Designing a minibinder against an Apea-like HEPN domain-containing protein

A tryptophan was the landmark of this site, a broad aromatic ring on a helix of our target, an Apea-like HEPN domain-containing protein. Against it lay a minibinder of 94 residues. Every structure and verdict here came from computation, with nothing measured.

The target sequence: MVWINYKIFTKTWLQRAERGKEYIDDGDRFISLWIAFNGWMKGKFGEAVKDSTLVKRVKESGEIQQKFEDMKNNERFVALLKKLSKYTVTDMRYPNDSCRSKGYGGNLASLMDVIYQVRCNLFHGRKDVEGDQKDIELVSLSYQILLLLLKECLGSQRGAKPLLQKLPLPLSKGKGIQGIGLII

The starting binder: NELPFEKISADDVDPDLIQSVLKALGVDPEDVAKLEVYRHDNIMVFTLETKDGDKFIAILHQTPDGEVTAYTNEFEGDDDDFDFIVKAILKLFQ

This is the structural model for those sequences.
């Protein structure tokens, strides 16, 4: 049985997001950060396959709501939120339906709605961080805001529930990730 | 030049590992229409499509201590979105 160490997973992908300067695309940085955030959410709230389920748990967490409110004392975080508030994020599956657009309304729930919609648009291949200045700015702001939020959540996680979760993968002596190397 | 990931045949992967990935994704083996496996160093990427068209990804990463970590996600969207994100993920390991 393989154990999933979501704490190590989160740190690994966070380091890729921060150290990926050879990836000049903010979309690439955001994707790496989102994968780190997914690992953190799974460790915090239990495993779920869909990101939408995990994000709902974030929006419902009083602990994370308090961390978000405390971060309003951070001048950089507030400046980023103010810039984000100038935008609404279109749902690119329904670009003419303004009822599906998301905007930051001053609370964690609306922030997560915006960031998640940016993730959805990017994962649907409809954001072009190289060609559209609005999309580039939205991805960049979402990256920086989510990075600060995740770091705050990690910094206060000491004494919290471990990020470890048992992966139902069998430990095959010949066939795990190491097992591919052992075949040779 | 070329991506560092090697596409490997699912037939060359330990069936017990494949079964565990499917269980982690909540996918019955009988529902699998397409399974692709990529490997680079200590990382394996599984992409999966069910007969109903549902699409999944699993990224397995073995730490220096021998522990395996996983990202699993069901993708919502059309085939182009799935192909885009798979390519972006494979690019991140260059």
């Amino acid at each position: 049985m393989v154990w999933i160490n979501y704490k190590i997973f989160t740190k690994t992908w966070l380091q890729r997001a921060e150290r990926g300067k050879e990836y000049i695309d903010d979309g690439d940085r955001f994707i790496s950060l989102w994968i780190a955030f997914n690992g953190w959410m799974k460790g915090k709230f239990g495993e779920a396959v869909k990101d939408s389920t995990l994000v709902k748990r974030v929006k419902e967490s009083g602990e994370i709501q308090q961390k978000f409110e405390d971060m309003k004392n951070n001048e950089r975080f507030v400046a980023l939120l103010k810039k984000l508030s100038k935008y609404t994020v279109t749902d690119m599956r329904y670009p003419n339906d303004s009822c599906r657009s998301k905007g930051y309304g001053g609370n964690l729930a609306s922030l997560m709605d915006v960031i998640y919609q940016v993730r959805c648009n990017l994962f649907h291949g409809r954001k072009d961080v190289e060609g559209d200045q609005k999309d580039i700015e939205l991805v960049s702001l979402s990256y920086q805001i989510l990075l600060l939020l995740l770091k705050e959540c990690l910094g206060s996680q000491r004494g919290a529930k471990p990020l470890l979760q048992k992966l139902p993968l069998p430990l095959s002596k010949g066939k795990g990730i190491q097992g591919i190397g052992l075949i040779i | 030049n070329e991506l560092p990931f090697e596409k490997i045949s699912a037939d060359d992967v330990d069936p017990d590992l494949i079964q565990s990935v499917l269980k982690a994704l909540g996918v019955d083996p009988e529902d699998v229409a397409k399974l692709e496996v990529y490997r680079h160093d200590n990382i394996m990427v599984f992409t999966l499509e069910t007969k109903d068209g549902d699409k999944f990804i699993a990224i397995l990463h073995q730490t220096p201590d021998g522990e395996v970590t996983a990202y699993t996600n069901e993708f919502e969207g059309d085939d182009d979105d799935f192909d885009f994100i798979v390519k972006a993920i494979l690019k991140l390991f260059q």

That tryptophan, target W13, initially met binder I59, L92 and F93. The binder's fourth strand ran past target F9, I35 and K42, while its second helix reached target D28, I31 and F123. Each design made replacements in the best binder so far, which I call the baseline.

1. With I to T at position 59 and N to Q at position 73, predicted binding weakened. Binder I59, on the third strand, had rested against target W13, while binder N73 only grazed the target. Smaller, more polar threonine may have covered the ring poorly, but no reliable pose emerged to check this.

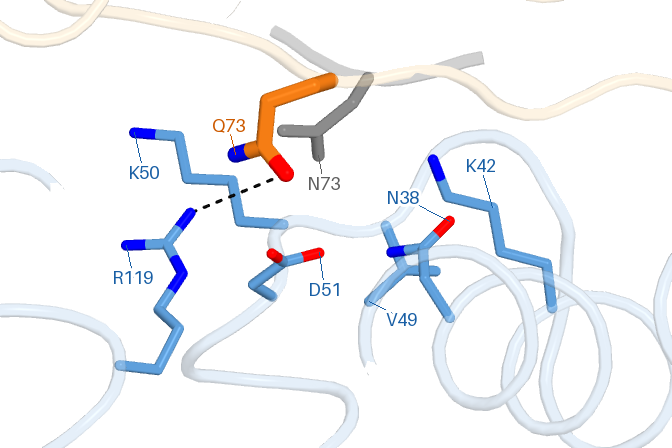
N to Q at position 73, with the old side chain gray, the new one orange, and target residues including K50, D51 and R119 blue. Each close-up shows one of several predicted models, with close polar atoms joined by dashes; the text counts only contacts that most of the models share.

2. I called D to L at position 14, A to V at position 70 and F to Y at position 75 a predicted loser. The original residues had made little or no contact, and the new complex was uncertain, so the contacts offered no explanation.

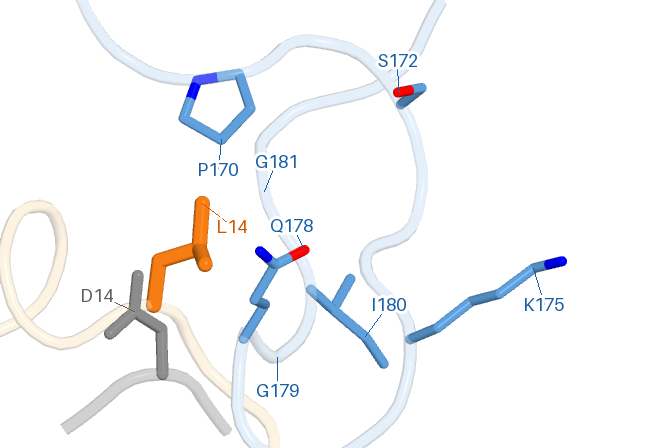
D to L at position 14, near target P170, K175 and Q178.

3. Had we adopted L to T at position 17, T to Q at position 69 and L to V at position 92, the expected hold would have been weaker. Binder T69 had touched target F9, and binder L92 had nestled among target W13, D28, I31 and S32. Shorter valine perhaps fell short there, though the pose was unresolved.

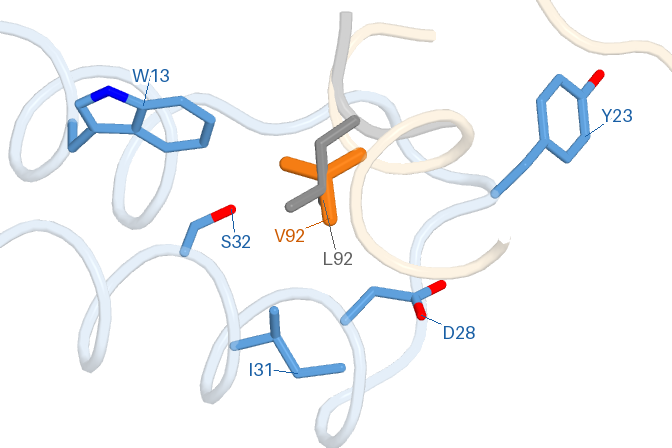
L to V at position 92, near target W13, D28 and I31.

4. Judged against the baseline, E to H at position 76 with K to L at position 91 gave a looser predicted hold. Binder E76 had formed a salt bridge with target K50, as had binder K91 with target D28. Giving up those charges plausibly hurt, but no dependable structure showed it.

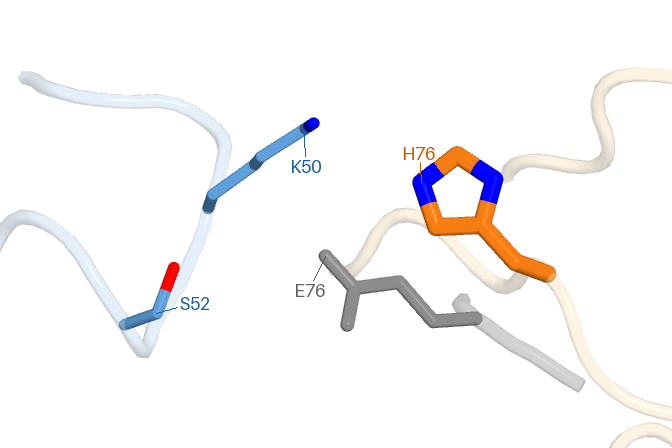
E to H at position 76, overlaid on the earlier pose beside target K50 and S52.

5. The predicted outcome for A to I at position 24, H to M at position 61 and A to K at position 88 was a gain. The alanines had scarcely reached the target. In a shifted pose, binder I24 met target I4, and binder K88 paired with target D28 while leaning on I31. Position 61 kept target T12 and added W13. Longer side chains probably filled gaps, and all three entered the baseline.

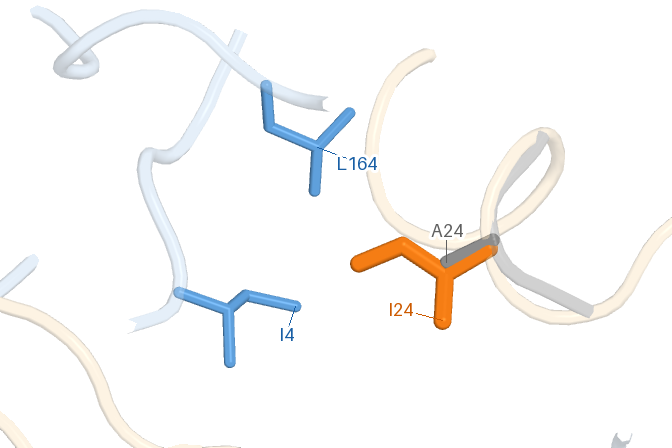
A to I at position 24, near target I4 and L164, with the old binder overlaid on the new pose.

6. With I to R at position 59 and Q to E at position 94, modelled binding weakened sharply. Binder I59 had brushed target I35, while binder Q94 had no stable partner. A charge beside that hydrophobic surface may have been costly, although the design could not be placed reliably.

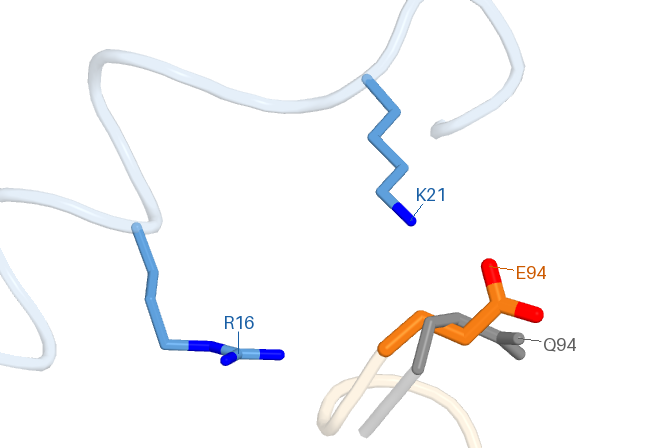
Q to E at position 94, near target R16 and K21.

7. I rated L to A at position 17, F to L at position 75 and L to N at position 92 a predicted loser. Binder L17 had lain against target L167, binder F75 had skimmed target F123, and binder L92 had covered target D28 and I31. Reduced hydrophobic surface was a possible cause, with no trustworthy pose to confirm it.

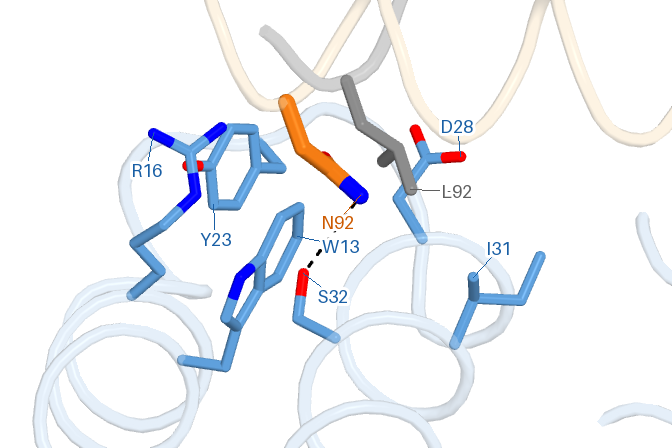
L to N at position 92, near target R16, D28 and I31.

8. Had we taken S to A at position 20, T to L at position 69 and D to Y at position 81, the computed hold would have been far weaker. Binder S20 and T69 had both touched the target, and binder D81 had hydrogen-bonded to target H124 and G125. Bulky tyrosine perhaps disrupted those bonds, but the new arrangement stayed unclear.

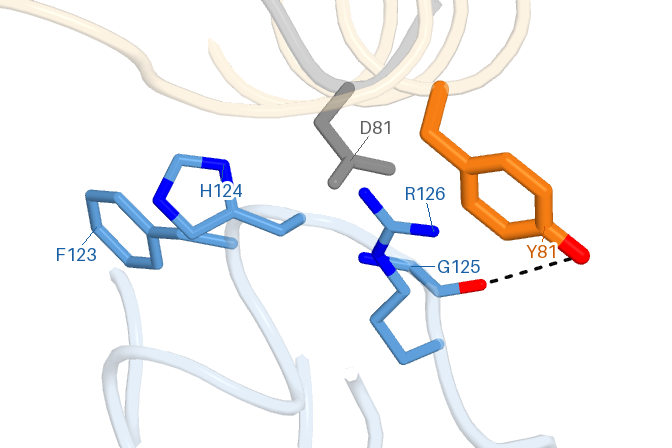
D to Y at position 81, near target H124, G125 and R126.

9. Against the baseline, K to E at position 23 with I to K at position 59 gave a much looser predicted hold. Binder K23, which had touched target M1, reversed its charge, and position 59 again acquired a charge near target I35. Either could have hurt, and no convincing pose emerged.

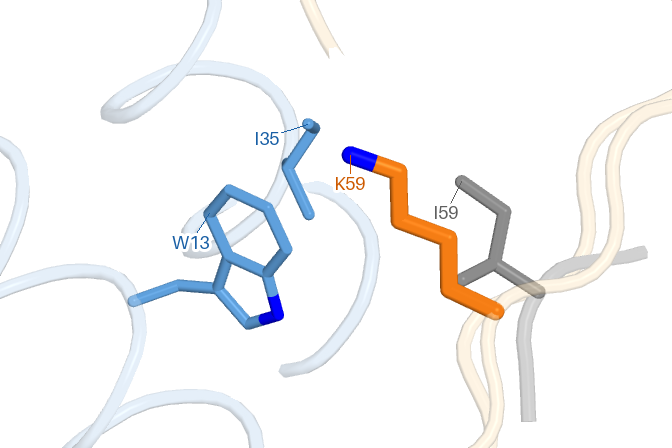
I to K at position 59, near target W13 and I35.

10. The computed outcome for D to E at position 41, I to N at position 43 and N to Q at position 73 was a gain. Positions 41 and 43 lost faint contacts, and position 73 gave up a hydrogen bond to target D51. Those changes hardly explained it, but the binder shifted, bringing its I89 onto target I35 and its F93 backbone to target R16. All three replacements were kept.

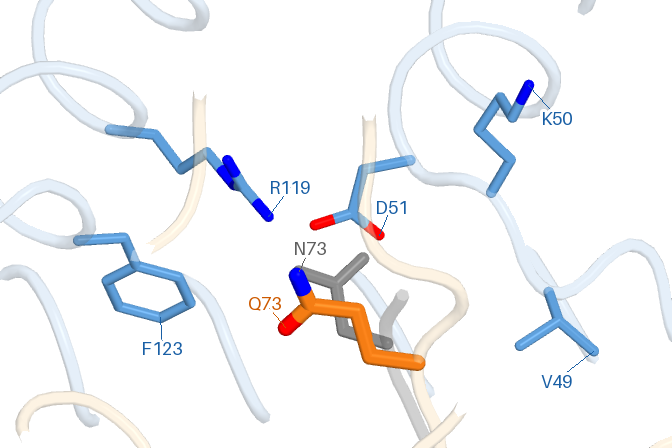
N to Q at position 73, near target D51, R119 and F123.

11. With L to F at position 17 and D to H at position 80, predicted binding weakened. Position 17 traded target L169 and G181 for L167, P168 and P170. Position 80 lost its salt bridge to target R119, and binder E76 lost hydrogen bonds as the pose moved. The new packing apparently did not compensate.

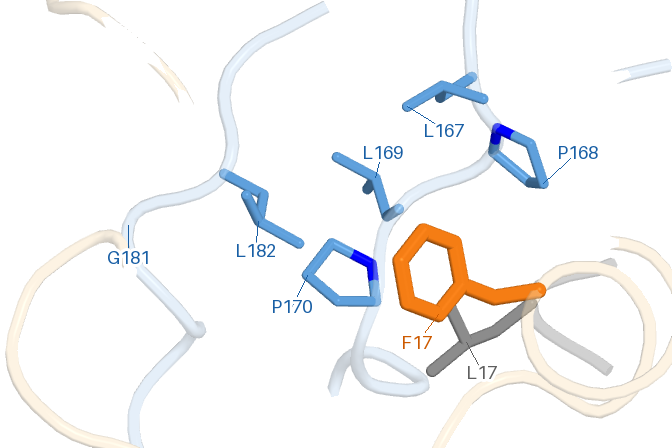
L to F at position 17, near target L167, P168, L169 and P170.

12. I called K to R at position 23 with A to I at position 70 a big predicted winner. Where lysine had touched target M1, arginine hydrogen-bonded to the backbone of target V2, lay against W3 and paired with E47, as its broad, charged tip allows. Binder I70 settled on target I4, which alanine had only grazed. The pose shifted, either replacement may have helped, and both joined the baseline.

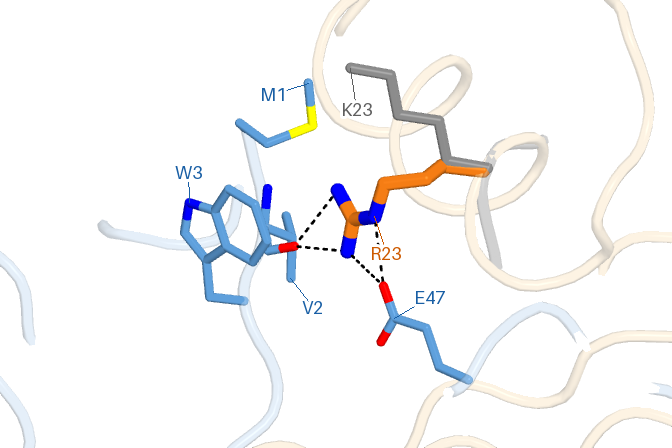
K to R at position 23, near target M1, V2, W3 and E47, with the old binder overlaid on the new pose.

13. Had we accepted E to I at position 67 and F to Q at position 93, the expected hold would have been much weaker. Position 67 let go of target I8, and position 93 kept target W13 but lost R16. Glutamine was probably a poor substitute for an aromatic ring, though the shifted binder also lost its hydrogen bonds to target V2.

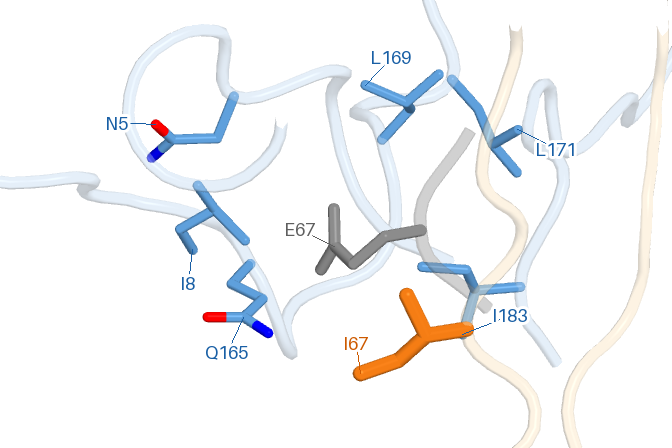
E to I at position 67, near target N5 and I8.

14. Compared with the baseline, Y to W at position 71 with F to L at position 93 gave a far looser modelled hold. Lacking tyrosine's hydroxyl, binder W71 lost target R119 and F123, kept I35, and picked up F9 and N38. Binder L93 no longer lay against target R16, though its backbone bond survived. The larger ring may have driven the accompanying shift, which broke the bonds to target V2.

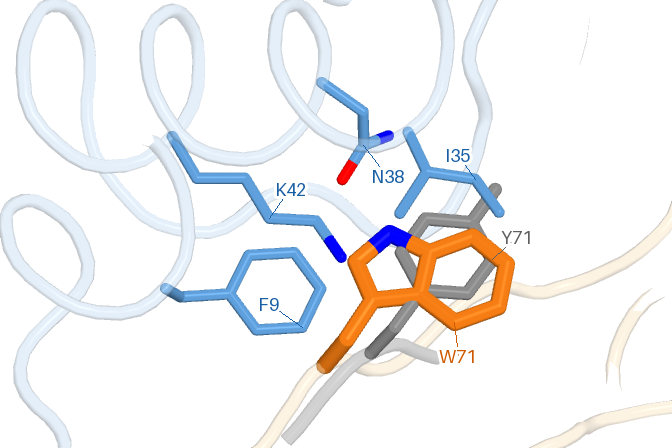
Y to W at position 71, near target F9, I35 and N38, with the old binder overlaid on the new pose.

15. The predicted outcome for N to Y at position 42 and E to D at position 67 was a loss. Position 42 had no lasting contact either way. The shorter acid left target I8 for L164, and binder T69 came away from target F9, T12 and W13. New backbone bonds to target Q165 and L167 seemed a poor exchange.

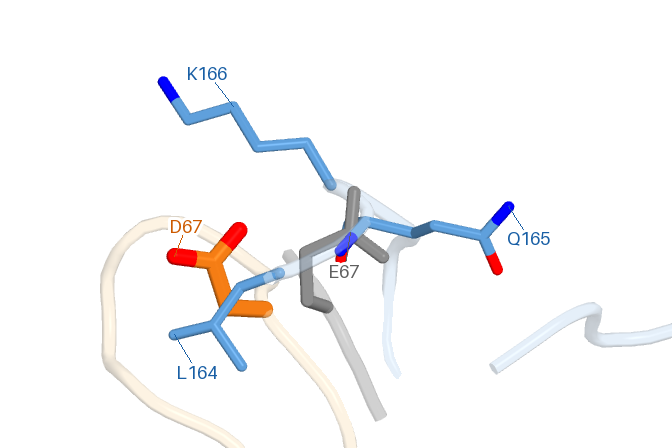
E to D at position 67, near target L164, Q165 and K166, with the old binder overlaid on the new pose.

16. With F to W at position 84 and L to N at position 92, predicted binding improved. On the second helix, position 84 moved from target G125 to L122, a fuller hydrophobic partner. Binder N92 gave up target I31 but added a hydrogen bond to the backbone of target D28. That asparagine had also appeared in losing design 7, so any benefit may have depended on context. Both replacements were kept.

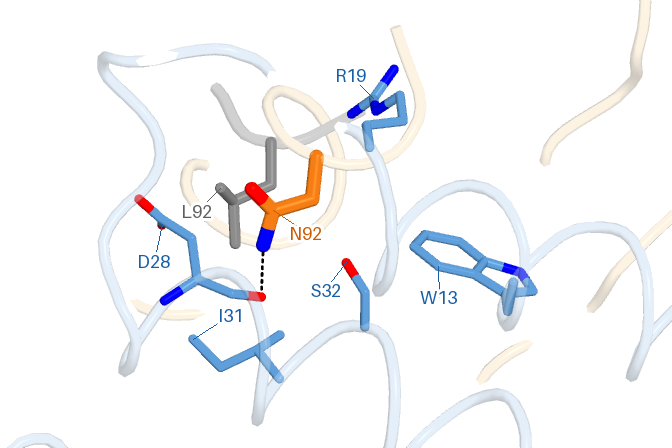
L to N at position 92, near target R19, D28 and I31.

17. I judged S to T at position 20, Q to E at position 62 and Y to W at position 71 a heavy predicted loser. Position 20 left target V2 for L169 and P170, while binder E62 engaged target I177. Binder W71 again lost target R119 and F123, and binder R23 parted from target V2 and E47. The echo of design 14 cast suspicion on tryptophan, though it was never tested alone.

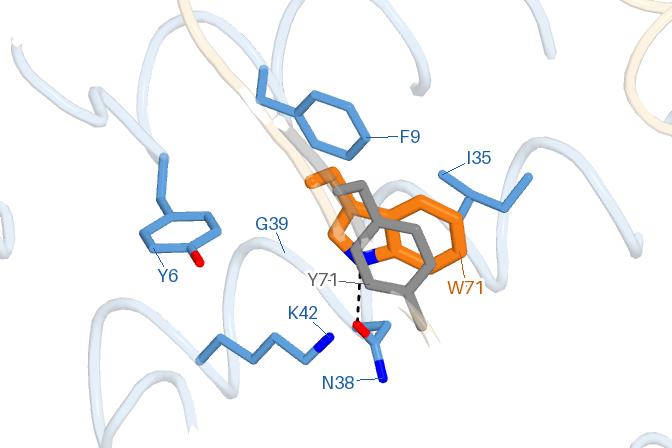
Y to W at position 71, near target F9, I35 and N38, with the old binder superimposed on the new pose.

Design 16 was the best overall, with a confidently modelled interface and far better predicted binding than the start.

Its sequence: NELPFEKISADDVDPDLIQSVLRILGVDPEDVAKLEVYRHENNMVFTLETKDGDKFIAILMQTPDGEVTIYTQEFEGDDDDFDWIVKKILKNFQ

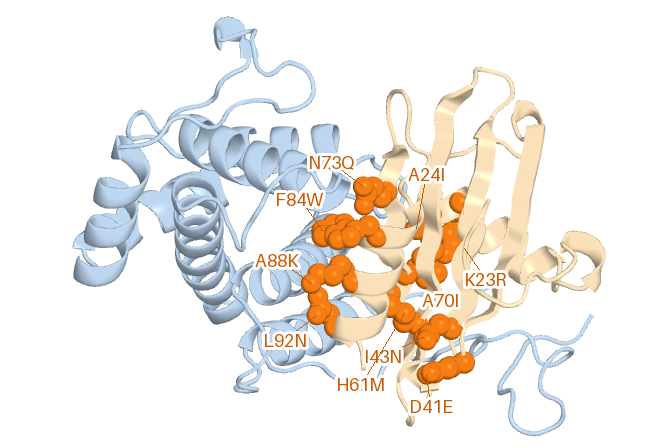
The whole final complex, with the target pale blue, the binder pale orange, and side chains that differ from the start as orange spheres.

So what did this target want? The predictions favored hydrophobic cover for target W13 from binder M61, I89 and F93. Along the fourth strand, they favored small, polar T69 against target F9 and W13, branched I70 on target I4, and Y71 spanning target I35, F123 and R119.

Around that core, they favored positive side chains facing acids, with binder R23 at target E47 and binder K88 at target D28. Binder S20 and N92 supplied hydrogen bonds to the target's backbone, and binder W84 offered a large ring to target L122.

The predictions went against designs with polar or charged residues at position 59, tryptophan at 71, or substitutes for binder E67 and F93. Since replacements always came in groups, these preferences were inferences, best supported where a pattern recurred.